# Reading a Two-Helix Binder Against a DNA-Repair Methyltransferase

## How the starting design sits

The target is methylated-DNA--[protein]-cysteine S-methyltransferase from Bacteroides sp., a member of a family that repairs alkylated DNA by moving the alkyl group onto one of its own cysteines.

Target sequence: MRLSIPEPVYLHEFPTPWGATLMLADKCGRLALCDWTSSRHFGPHLSALSTERHHRITPLLSRTAAELSEYFDGQRRAFDIPLADASTPFMAKVRSALLTIPYGEQTTYKMLAALAGMPAGVRAVARGVALNPLSIIVPCHRVVGSDHSLTGYAGGLSVKEALLNLEAANRL

The binder is a 63-residue miniprotein built from two helices joined by a short loop.

Starting binder sequence: QEDRLSPEDREELRRLFARRMERLERYLEEAENNPNSPPGEAEAYRRQAEALKEIAEDIFREQ

Folding the sequences together gives this model.
């Protein structure tokens, strides 16, 4: 995935019980990135994302943090956050299919590919799921293998399992 | 063309859409009727349901 984000961008790190995420808002007040960091220390270098960036909690980032807090407390089951456009038409289709998976439910990569209008393209869709820049809010964690295996996740399989367990415990 | 669904997959999708629409309708009802429901959830569920309906129309219109 290529992170082509309109500048300036605003950054905020959000802690969760299972690791921290880095959130980016674009100049139009839309969420452009929400992704797990890969280390115990502050997340990856940001030089590749933009040349004009500010570590500031904007109204959009504050709203996103509040909704994530509600989600991790088991109170929120759907997000109302404006999202920056997907990077390509392909990623837009994958995102649209992902966004239809209800809280507390799972779907297979095969059915997701069909929902995305690409039933013959399961491997390509699986790569698109892995490249999702908006973890949690666009629910790539809800996609599993046909044998119910977790297969992979940007934040790691233990995090994916924790997210699925949180949702199973709080679904209606 | 080459991405056409098999009859078995089309039937599985019909069942999936029905179950998912029922789930989303239940969540929407809860969000609308519970004063403690987080702000914006009802709108999010309406968008999910609309998106799912559009996908279903695309898939089943072409047969």
């Amino acid at each position: 995935m290529r992170l082509s984000i309109p500048e300036p961008v605003y950054l905020h790190e959000f802690p969760t019980p299972w690791g921290a995420t880095l959130m980016l808002a674009d100049k139009c007040g839309r969420l452009a990135l929400c992704d797990w960091t890969s280390s115990r220390h502050f997340g990856p270098h940001l030089s590749a994302l933009s040349t004009e960036r500010h570590h500031r909690i904007t109204p959009l980032l504050s709203r996103t943090a509040a909704e994530l807090s509600e989600y991790f407390d088991g109170q929120r089951r759907a997000f109302d956050i404006p999202l920056a456009d997907a990077s390509t038409p392909f990623m837009a289709k994958v995102r649209s299919a992902l966004l239809t998976i209800p809280y507390g439910e799972q779907t297979t990569y095969k059915m997701l590919a069909a929902l995305a209008g690409m039933p013959a393209g399961v491997r390509a869709v699986a790569r698109g799921v892995a490249l999702n820049p908006l973890s949690i809010i666009v629910p790539c964690h809800r996609v599993v293998g046909s044998d119910h295996s977790l297969t992979g996740y940007a934040g790691g399989l233990s995090v994916k399992e924790a997210l699925l367990n949180l949702e199973a415990a709080n679904r209606l | 063309q080459e991405d056409r669904l098999s009859p078995e997959d089309r039937e599985e999708l019909r069942r999936l859409f029905a179950r998912r629409m029922e789930r989303l309708e239940r969540y929407l009802e809860e969000a609308e009727n519970n004063p403690n429901s987080p702000p914006g959830e009802a709108e999010a569920y309406r968008r999910q349901a609309e998106a799912l309906k559009e996908i279903a129309e695309d898939i089943f219109r072409e047969q």

The structures here are computed, and so is every effect reported: each rests on how a structure prediction model rates the interface, not on a measurement.

Helix 1 of the binder does much of the work. Its L13, L16 and F17 lie against the target's L115, with L13 also reaching M111 and A114. Further along, R20, R23 and L24 rest on the target's P102, and both arginines form salt bridges with the target's E105. Y27 sits among the target's R77, Y103 and L172. Near the start of the binder, D9 pairs with the target's K110, while D3 and L5 touch P119.

The connecting loop and helix 2 cover the other side. The binder's P38, P39 and E41 meet the target's R76, Y45 lies over R77 and A78, R47 pairs with D80, Q48 hydrogen-bonds to the backbone of L99, and L52 and I55 contact T100 and L115.

## Around E105 and L172

What is the expected affinity change for the R20E/E41I/I59M variant? In the working design, R20 contacts the target's P102 and pairs with E105, E41 touches R76 and hydrogen-bonds to the backbone of R77 and A78, and I59 only grazes A114 and L115. A large decrease is predicted, so the working design stays as it is. The modelled complex loses its confident arrangement, leaving no new contacts to read. E20 would put a negative charge near the negative E105, a plausible problem, but three substitutions came together and none can be blamed alone.

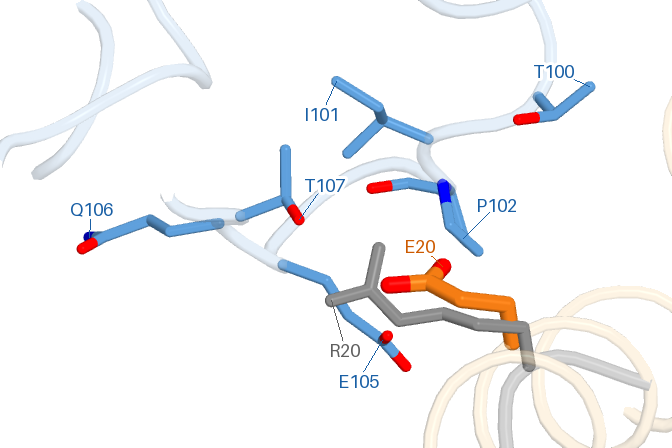
Close-up of R20E laid onto the earlier design's pose, with the old side chain gray, the new one orange and the target's residues, including P102 and E105, in blue. Only one of the repeated predictions is pictured each time, with dashes for its possible hydrogen bonds; the text counts only contacts that most of the models share.

For binding to the target, is the R23L/R26K/Q48K variant an upgrade or a downgrade? R23 touches P102 and E105, pairs with E105 and hydrogen-bonds to the backbone of L172, though it also sits near the like-charged R171. R26 contacts L172 and bonds to its backbone, and Q48 bonds to the backbone of L99. Neither: the prediction is a sideways move, and the working design is kept. L23 still rests on P102 and E105, and both lysines keep their hydrogen bonds. The binder's R19 now pairs with E105 while R20 lets go, which may help offset the charge lost at position 23.

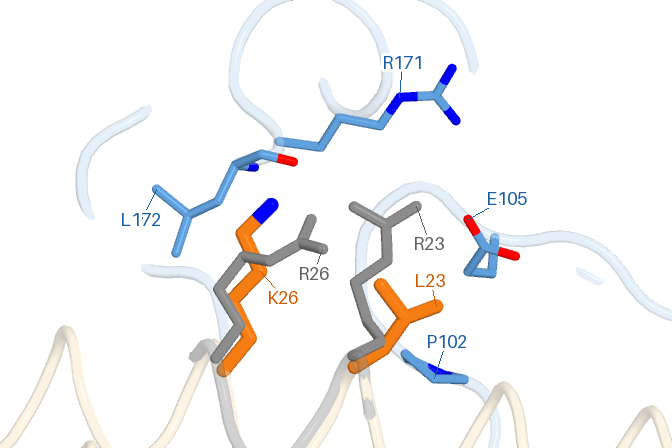
Close-up of R23L and R26K beside the target's P102, E105, R171 and L172.

## The first residues, the connecting loop and L99

Could I trouble you to assess whether D3N turns this binder into a better or a worse one? D3 lies in the opening loop, against the target's P119. Neither: predicted binding stays comparable, and the substitution is not carried forward. N3 touches the same proline. The two side chains are similar in size, and D3 has no charged partner on the target to lose, which probably explains the flat result.

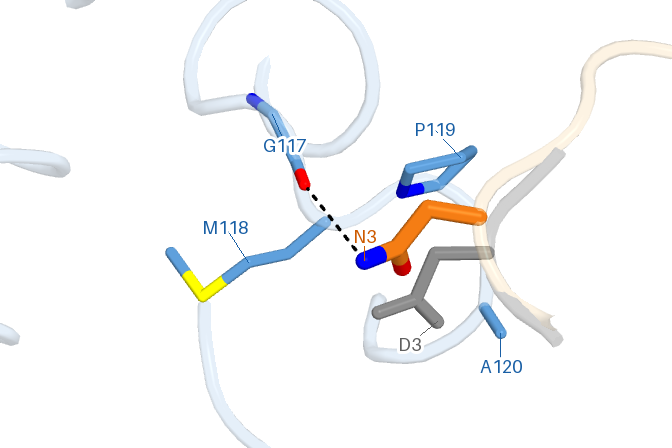
Close-up of D3N near the target's P119 and its neighbors.

Classify the R26V/P38E/A44F variant as affinity-enhancing, affinity-reducing or neutral toward the target. R26 holds L172 by contact and by a backbone hydrogen bond, P38 leans on R76, and A44 touches A78. Strongly affinity-reducing, according to the prediction, so all three are dropped. No trustworthy placement of the binder emerges. Valine's side chain cannot hydrogen-bond, so the R26 link would be gone, but the variant does not show which substitution matters most.

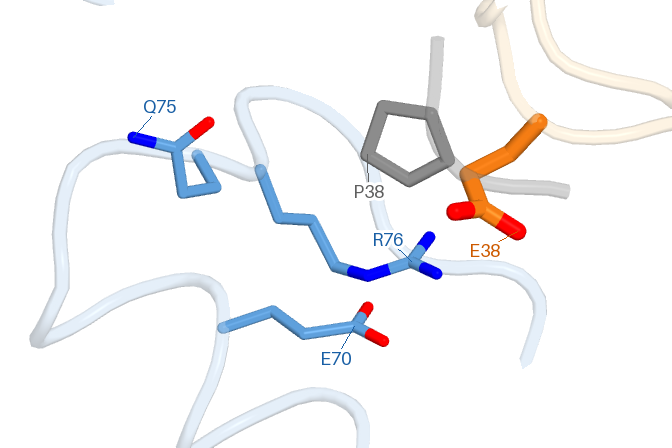
Close-up of P38E near the target's E70, Q75 and R76.

Give me a call on E2T/D9I/Q48W: keep, cut or indifferent? E2 makes only slight contact with the target's A120, D9 pairs with K110, and Q48 bonds to the backbone of L99. Cut: predicted binding worsens greatly, and the working design stands. The model finds no dependable pose to inspect. I9 has no charge to offer K110 and W48 is far bulkier than glutamine. Either could contribute, but this trio cannot separate them.

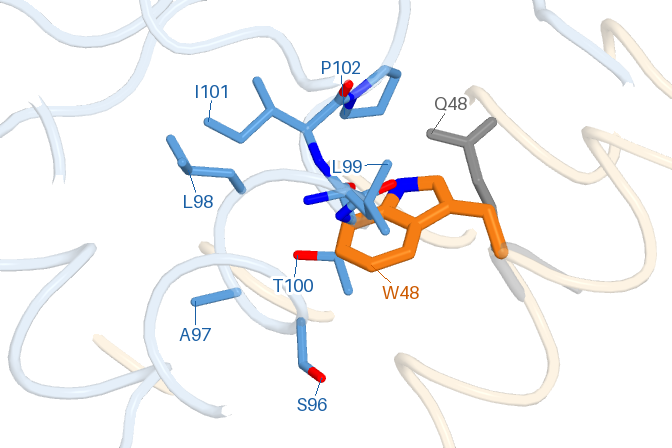
Close-up of Q48W laid onto the earlier design's pose, near the target's L99 and T100.

## The nonpolar patch at M111 and L115

Is I55M an upgrade? I55, on helix 2, contacts the target's L115. No, more of a sidegrade in the prediction, and I55 stays. M55 turns to the target's S96, A97 and T100 instead. Elsewhere, the binder's L13 loses M111 and R20 loses its salt bridge with E105. One nonpolar side chain replaces another, which may be why the new contacts roughly balance the old.

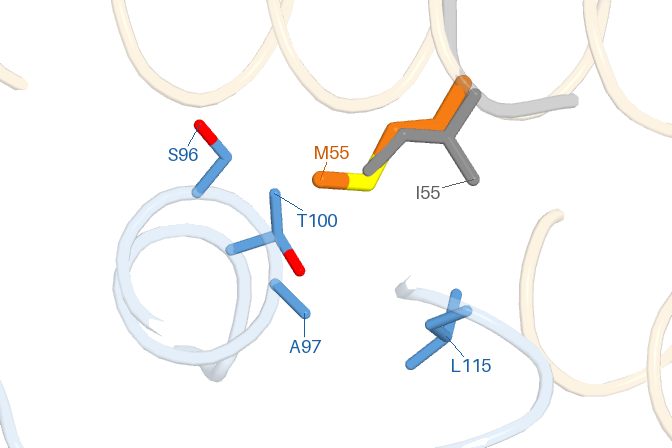
Close-up of I55M among the target's S96, A97, T100 and L115.

What is the expected affinity change for the F17W variant? F17 sits on helix 1 against the target's L115. None to speak of, by prediction, so F17 remains. W17 has no lasting contact with the target, but the binder's I59 moves onto L115 and Y27 gains a hydrogen bond to the backbone of L172, while R20 loses its salt bridge. The gains elsewhere may make up for the losses.

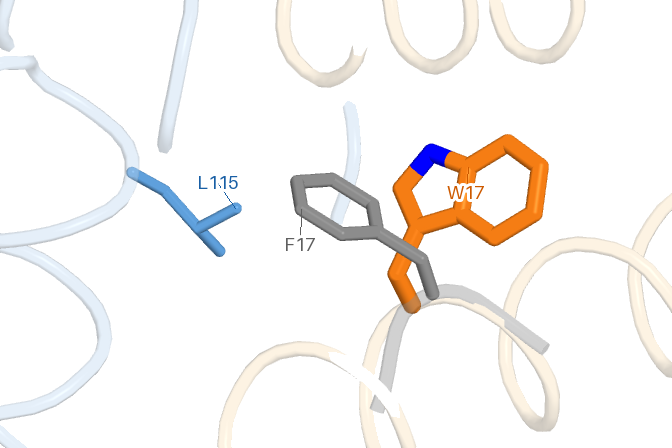
Close-up of F17W beside the target's L115.

For binding to the target, is the E12R variant an upgrade or a downgrade? E12, on helix 1, touches M111, one residue along from the target's K110. A steep downgrade is predicted, and E12 is retained. The binder settles in a different pose, where R12 has only marginal contact with M111. A likely reason is charge: arginine brings a second positive group close to K110.

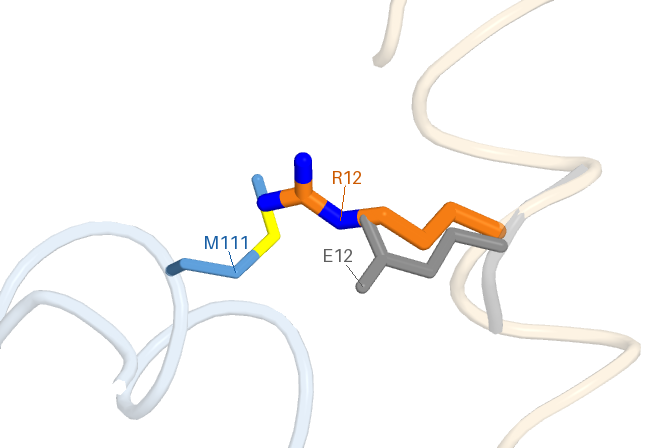
Close-up of E12R in the new pose, with the old binder laid onto it, near the target's M111.

Could I trouble you to assess whether E2P/L13F/R15E turns this binder into a better or a worse one? E2 barely meets A120, L13 contacts M111, A114 and L115, and R15 has no steady partner on the target. A better binder, the model predicts, so all three substitutions enter the working design. F13 keeps M111 and L115 but not A114, the binder's E12 now pairs with K110, P38 reaches Q75, and F17 leaves L115. Neither P2 nor E15 holds a steady target contact. F13's larger nonpolar surface may suit this patch, but the three came together, so the credit stays shared.

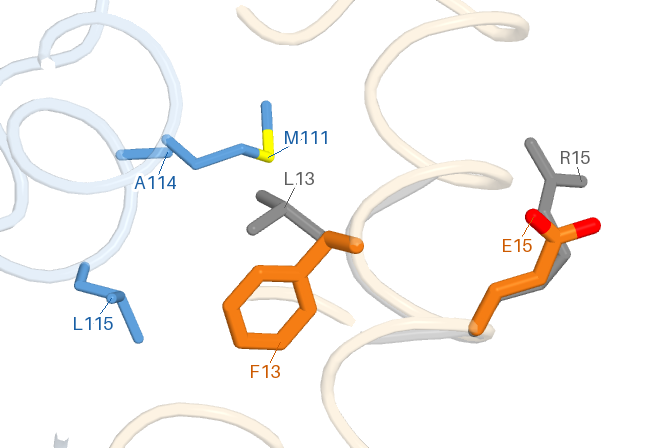
Close-up of L13F and R15E near the target's M111, A114 and L115.

## From P119 to Y103 and L99

Classify the D3N variant, now on the updated working design, as affinity-enhancing, affinity-reducing or neutral toward the target. Here D3 no longer has a steady target contact. Neutral, says the prediction, and D3 is kept. N3 does touch P119, yet that contact brings no predicted gain. At this edge of the interface, a single light contact probably counts for little.

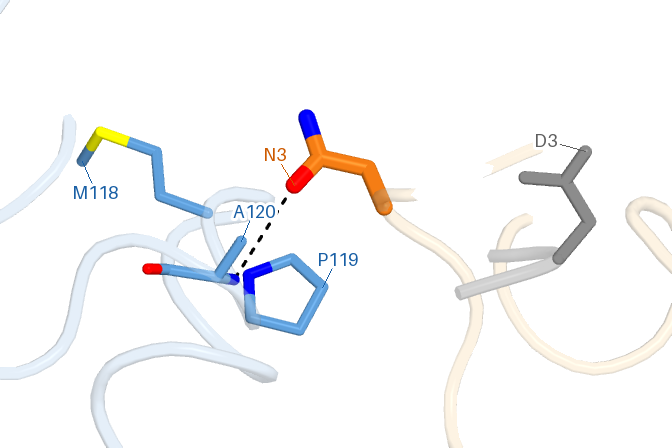
Close-up of D3N in the new pose, with the old binder laid onto it, near the target's P119.

Give me a call on Y27H/E30L/R47M: keep, cut or indifferent? Y27 touches the target's R77, Y103, R171 and L172 and hydrogen-bonds to the backbone of Y103. E30 rests on L172, and R47 pairs with D80. Cut: binding is predicted to worsen sharply, and the working design is unchanged. H27 keeps only L172, L30 still touches L172, and M47 finds no stable contact. Uncharged methionine cannot replace the salt bridge to D80, though the variant does not separate that loss from the one at position 27.

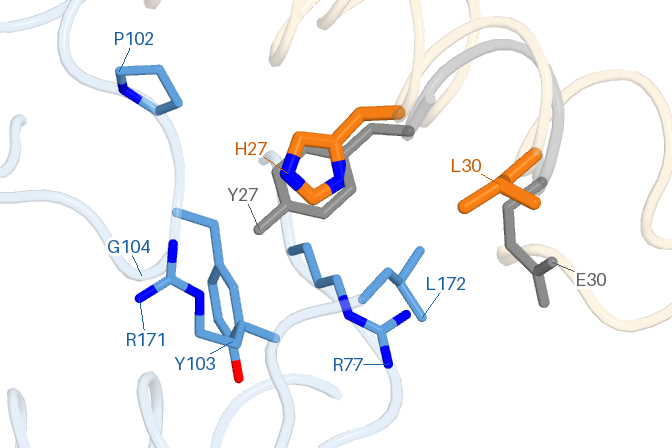
Close-up of Y27H and E30L near the target's R77, Y103, R171 and L172.

Is Q48Y an upgrade? Q48, on helix 2, hydrogen-bonds to the backbone of the target's L99. No, a severe downgrade in the prediction, so Q48 stays. The modelled complex becomes too uncertain to yield contacts. Tyrosine's ring is much bulkier than glutamine's side chain, and lack of room is a reasonable guess at the cause.

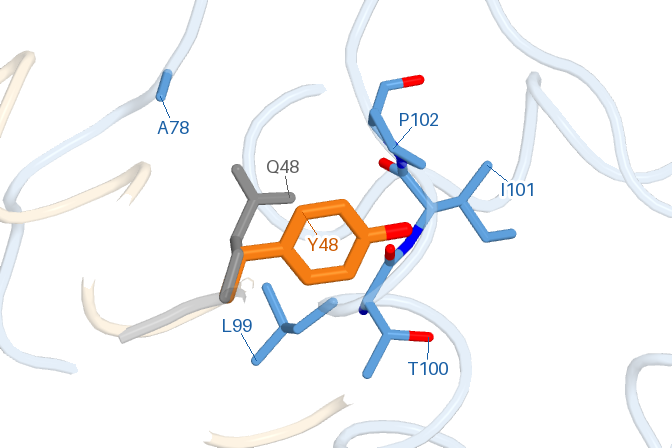
Close-up of Q48Y laid onto the earlier design's pose, near the target's L99 and its neighbors.

## The surface at I101, P102 and E105

What is the expected affinity change for the R20F variant? R20, midway along helix 1, rests on the target's I101 and P102, pairs with E105 and hydrogen-bonds to T107. An increase is predicted, and R20F joins the working design. F20 keeps I101 and P102 and also lies against E105, while the neighboring R19 of the binder comes into contact with E105. The polar links are gone, so the likely benefit is an aromatic, nonpolar side chain against the nonpolar I101 and P102.

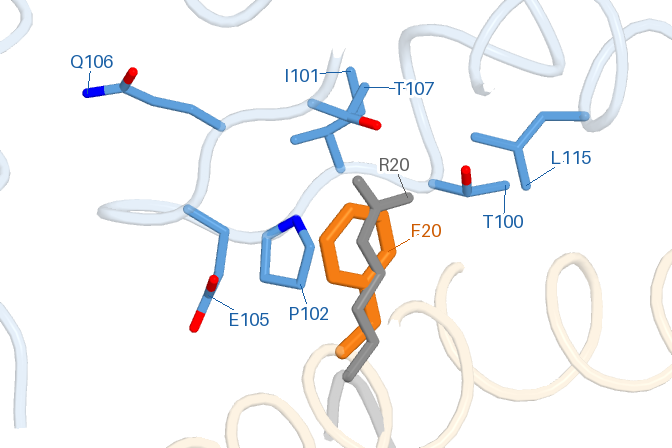
Close-up of R20F among the target's I101, P102, E105 and T107.

## Across both helices to R76

For binding to the target, is the L5I/E12P/E41N variant an upgrade or a downgrade? L5 touches A114 and P119, E12 pairs with K110 and contacts M111, and E41 meets R76 and bonds to the backbone of R77 and A78. Neither: a sideways move is predicted, and none of the three is adopted. I5 keeps A114 alone, P12 has slight contact with M111, and N41 hydrogen-bonds to R76. The contacts thin out overall, and they do not explain why the prediction holds level.

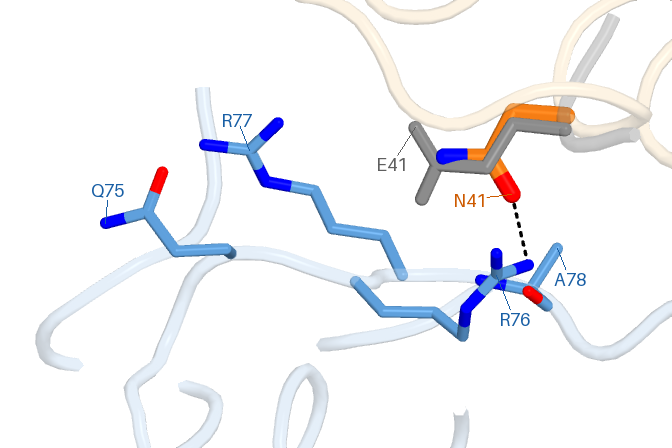
Close-up of E41N near the target's R76, R77 and A78.

Could I trouble you to assess whether F20L/Y45K/L52Q turns this binder into a better or a worse one? F20 covers I101, P102 and E105, Y45 lies over R77 and A78, and L52 touches T100. A much worse binder is predicted, and the working design holds. With no reliable pose, the new side chains cannot be placed. K45 would bring positive charge toward R77, a possible cost, but the three effects are not separable.

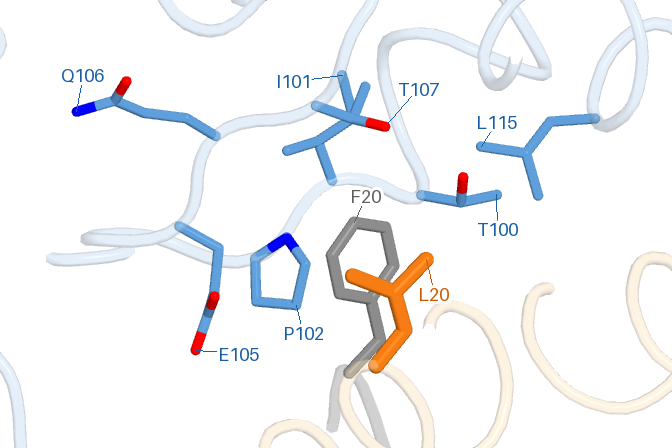
Close-up of F20L near the target's I101, P102 and E105.

Classify the L16F/Y27L/E41K variant as affinity-enhancing, affinity-reducing or neutral toward the target. L16 contacts M111, Y27 gathers R77, Y103, R171 and L172 and bonds to the backbone of Y103, and E41 holds R76 and the backbone of R77 and A78. Strongly affinity-reducing in the prediction, so nothing changes in the working design. F16 still meets M111, but L27 keeps only R77 and L172, and K41 sits near the like-charged R77. That repulsion probably hurts, as may the contacts lost at position 27, and their shares are unknown.

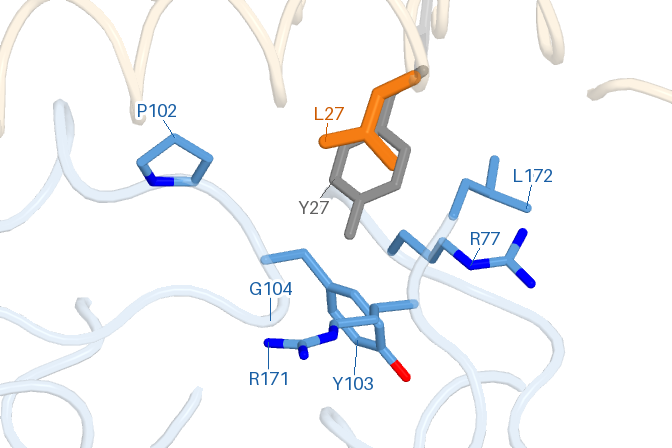
Close-up of Y27L near the target's R77, Y103, R171 and L172.

Give me a call on P38L: keep, cut or indifferent? P38, in the connecting loop, rests on the target's R76. Indifferent: predicted binding is flat, and P38 stays. L38 reaches E70 and Q75 as well as R76, yet the wider contact earns nothing in the prediction. The contacts alone do not say why.

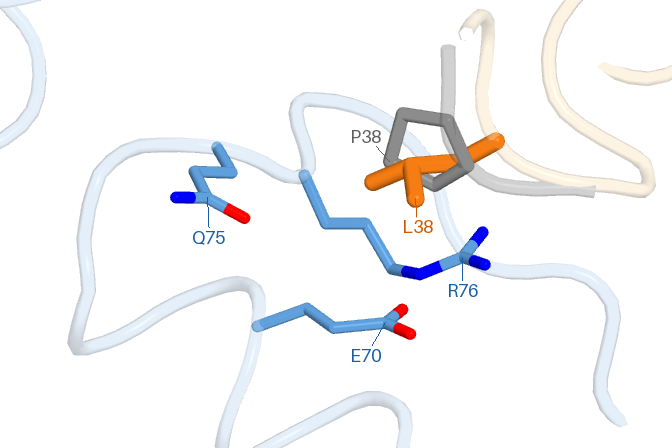
Close-up of P38L near the target's E70, Q75 and R76.

The best design overall is therefore the start with E2P, L13F, R15E and R20F, which is predicted to bind better than the original.

Final binder sequence: QPDRLSPEDREEFRELFARFMERLERYLEEAENNPNSPPGEAEAYRRQAEALKEIAEDIFREQ

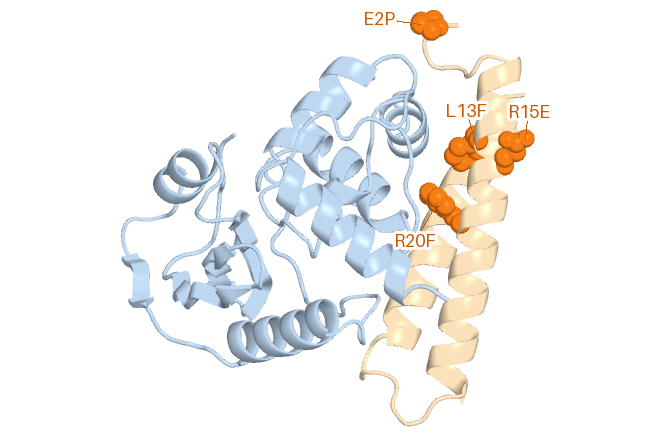
The whole final complex, with the target pale blue, the binder pale orange and the side chains that differ from the start shown as orange spheres.

## What this target wants from a binder

The predictions favor a nonpolar face on helix 1. Positions 13 and 16 meet the target's M111, with 13 also on L115, and positions 20 and 24 meet P102. At 20, phenylalanine is the clearest single gain, replacing an arginine that had a salt bridge. Phenylalanine at 13 belongs to a favorable trio, so its own share is uncertain. Positions 17 and 55 seem tolerant, accepting tryptophan and methionine respectively at no predicted cost.

Charge matters around that face. Near the target's K110, the predictions favor acids at 9 and 12 and warn clearly against arginine at 12. Even so, proline at 12 is tolerated within a group, so avoiding positive charge there looks more important than having the acid. An arginine at 47 suits D80, though the one variant that removes it changes two other residues too.

At 27, tyrosine is the safest choice: histidine and leucine each appear in a much worse variant, always with other substitutions. At 48, a glutamine that reaches the backbone of L99 works, and lysine is tolerated in a group. Tyrosine there is strongly disfavored on its own, and tryptophan appears in a poor trio, so bulky aromatics are best avoided. At 41, glutamate suits the R76 and R77 region. Asparagine passes within a neutral group, while lysine, close to R77, looks risky.

The edges ask for less. Aspartate or asparagine serves equally at 3, and proline or leucine at 38. More contact is not always better here: the predictions reward side chains whose size, polarity and charge match what they face.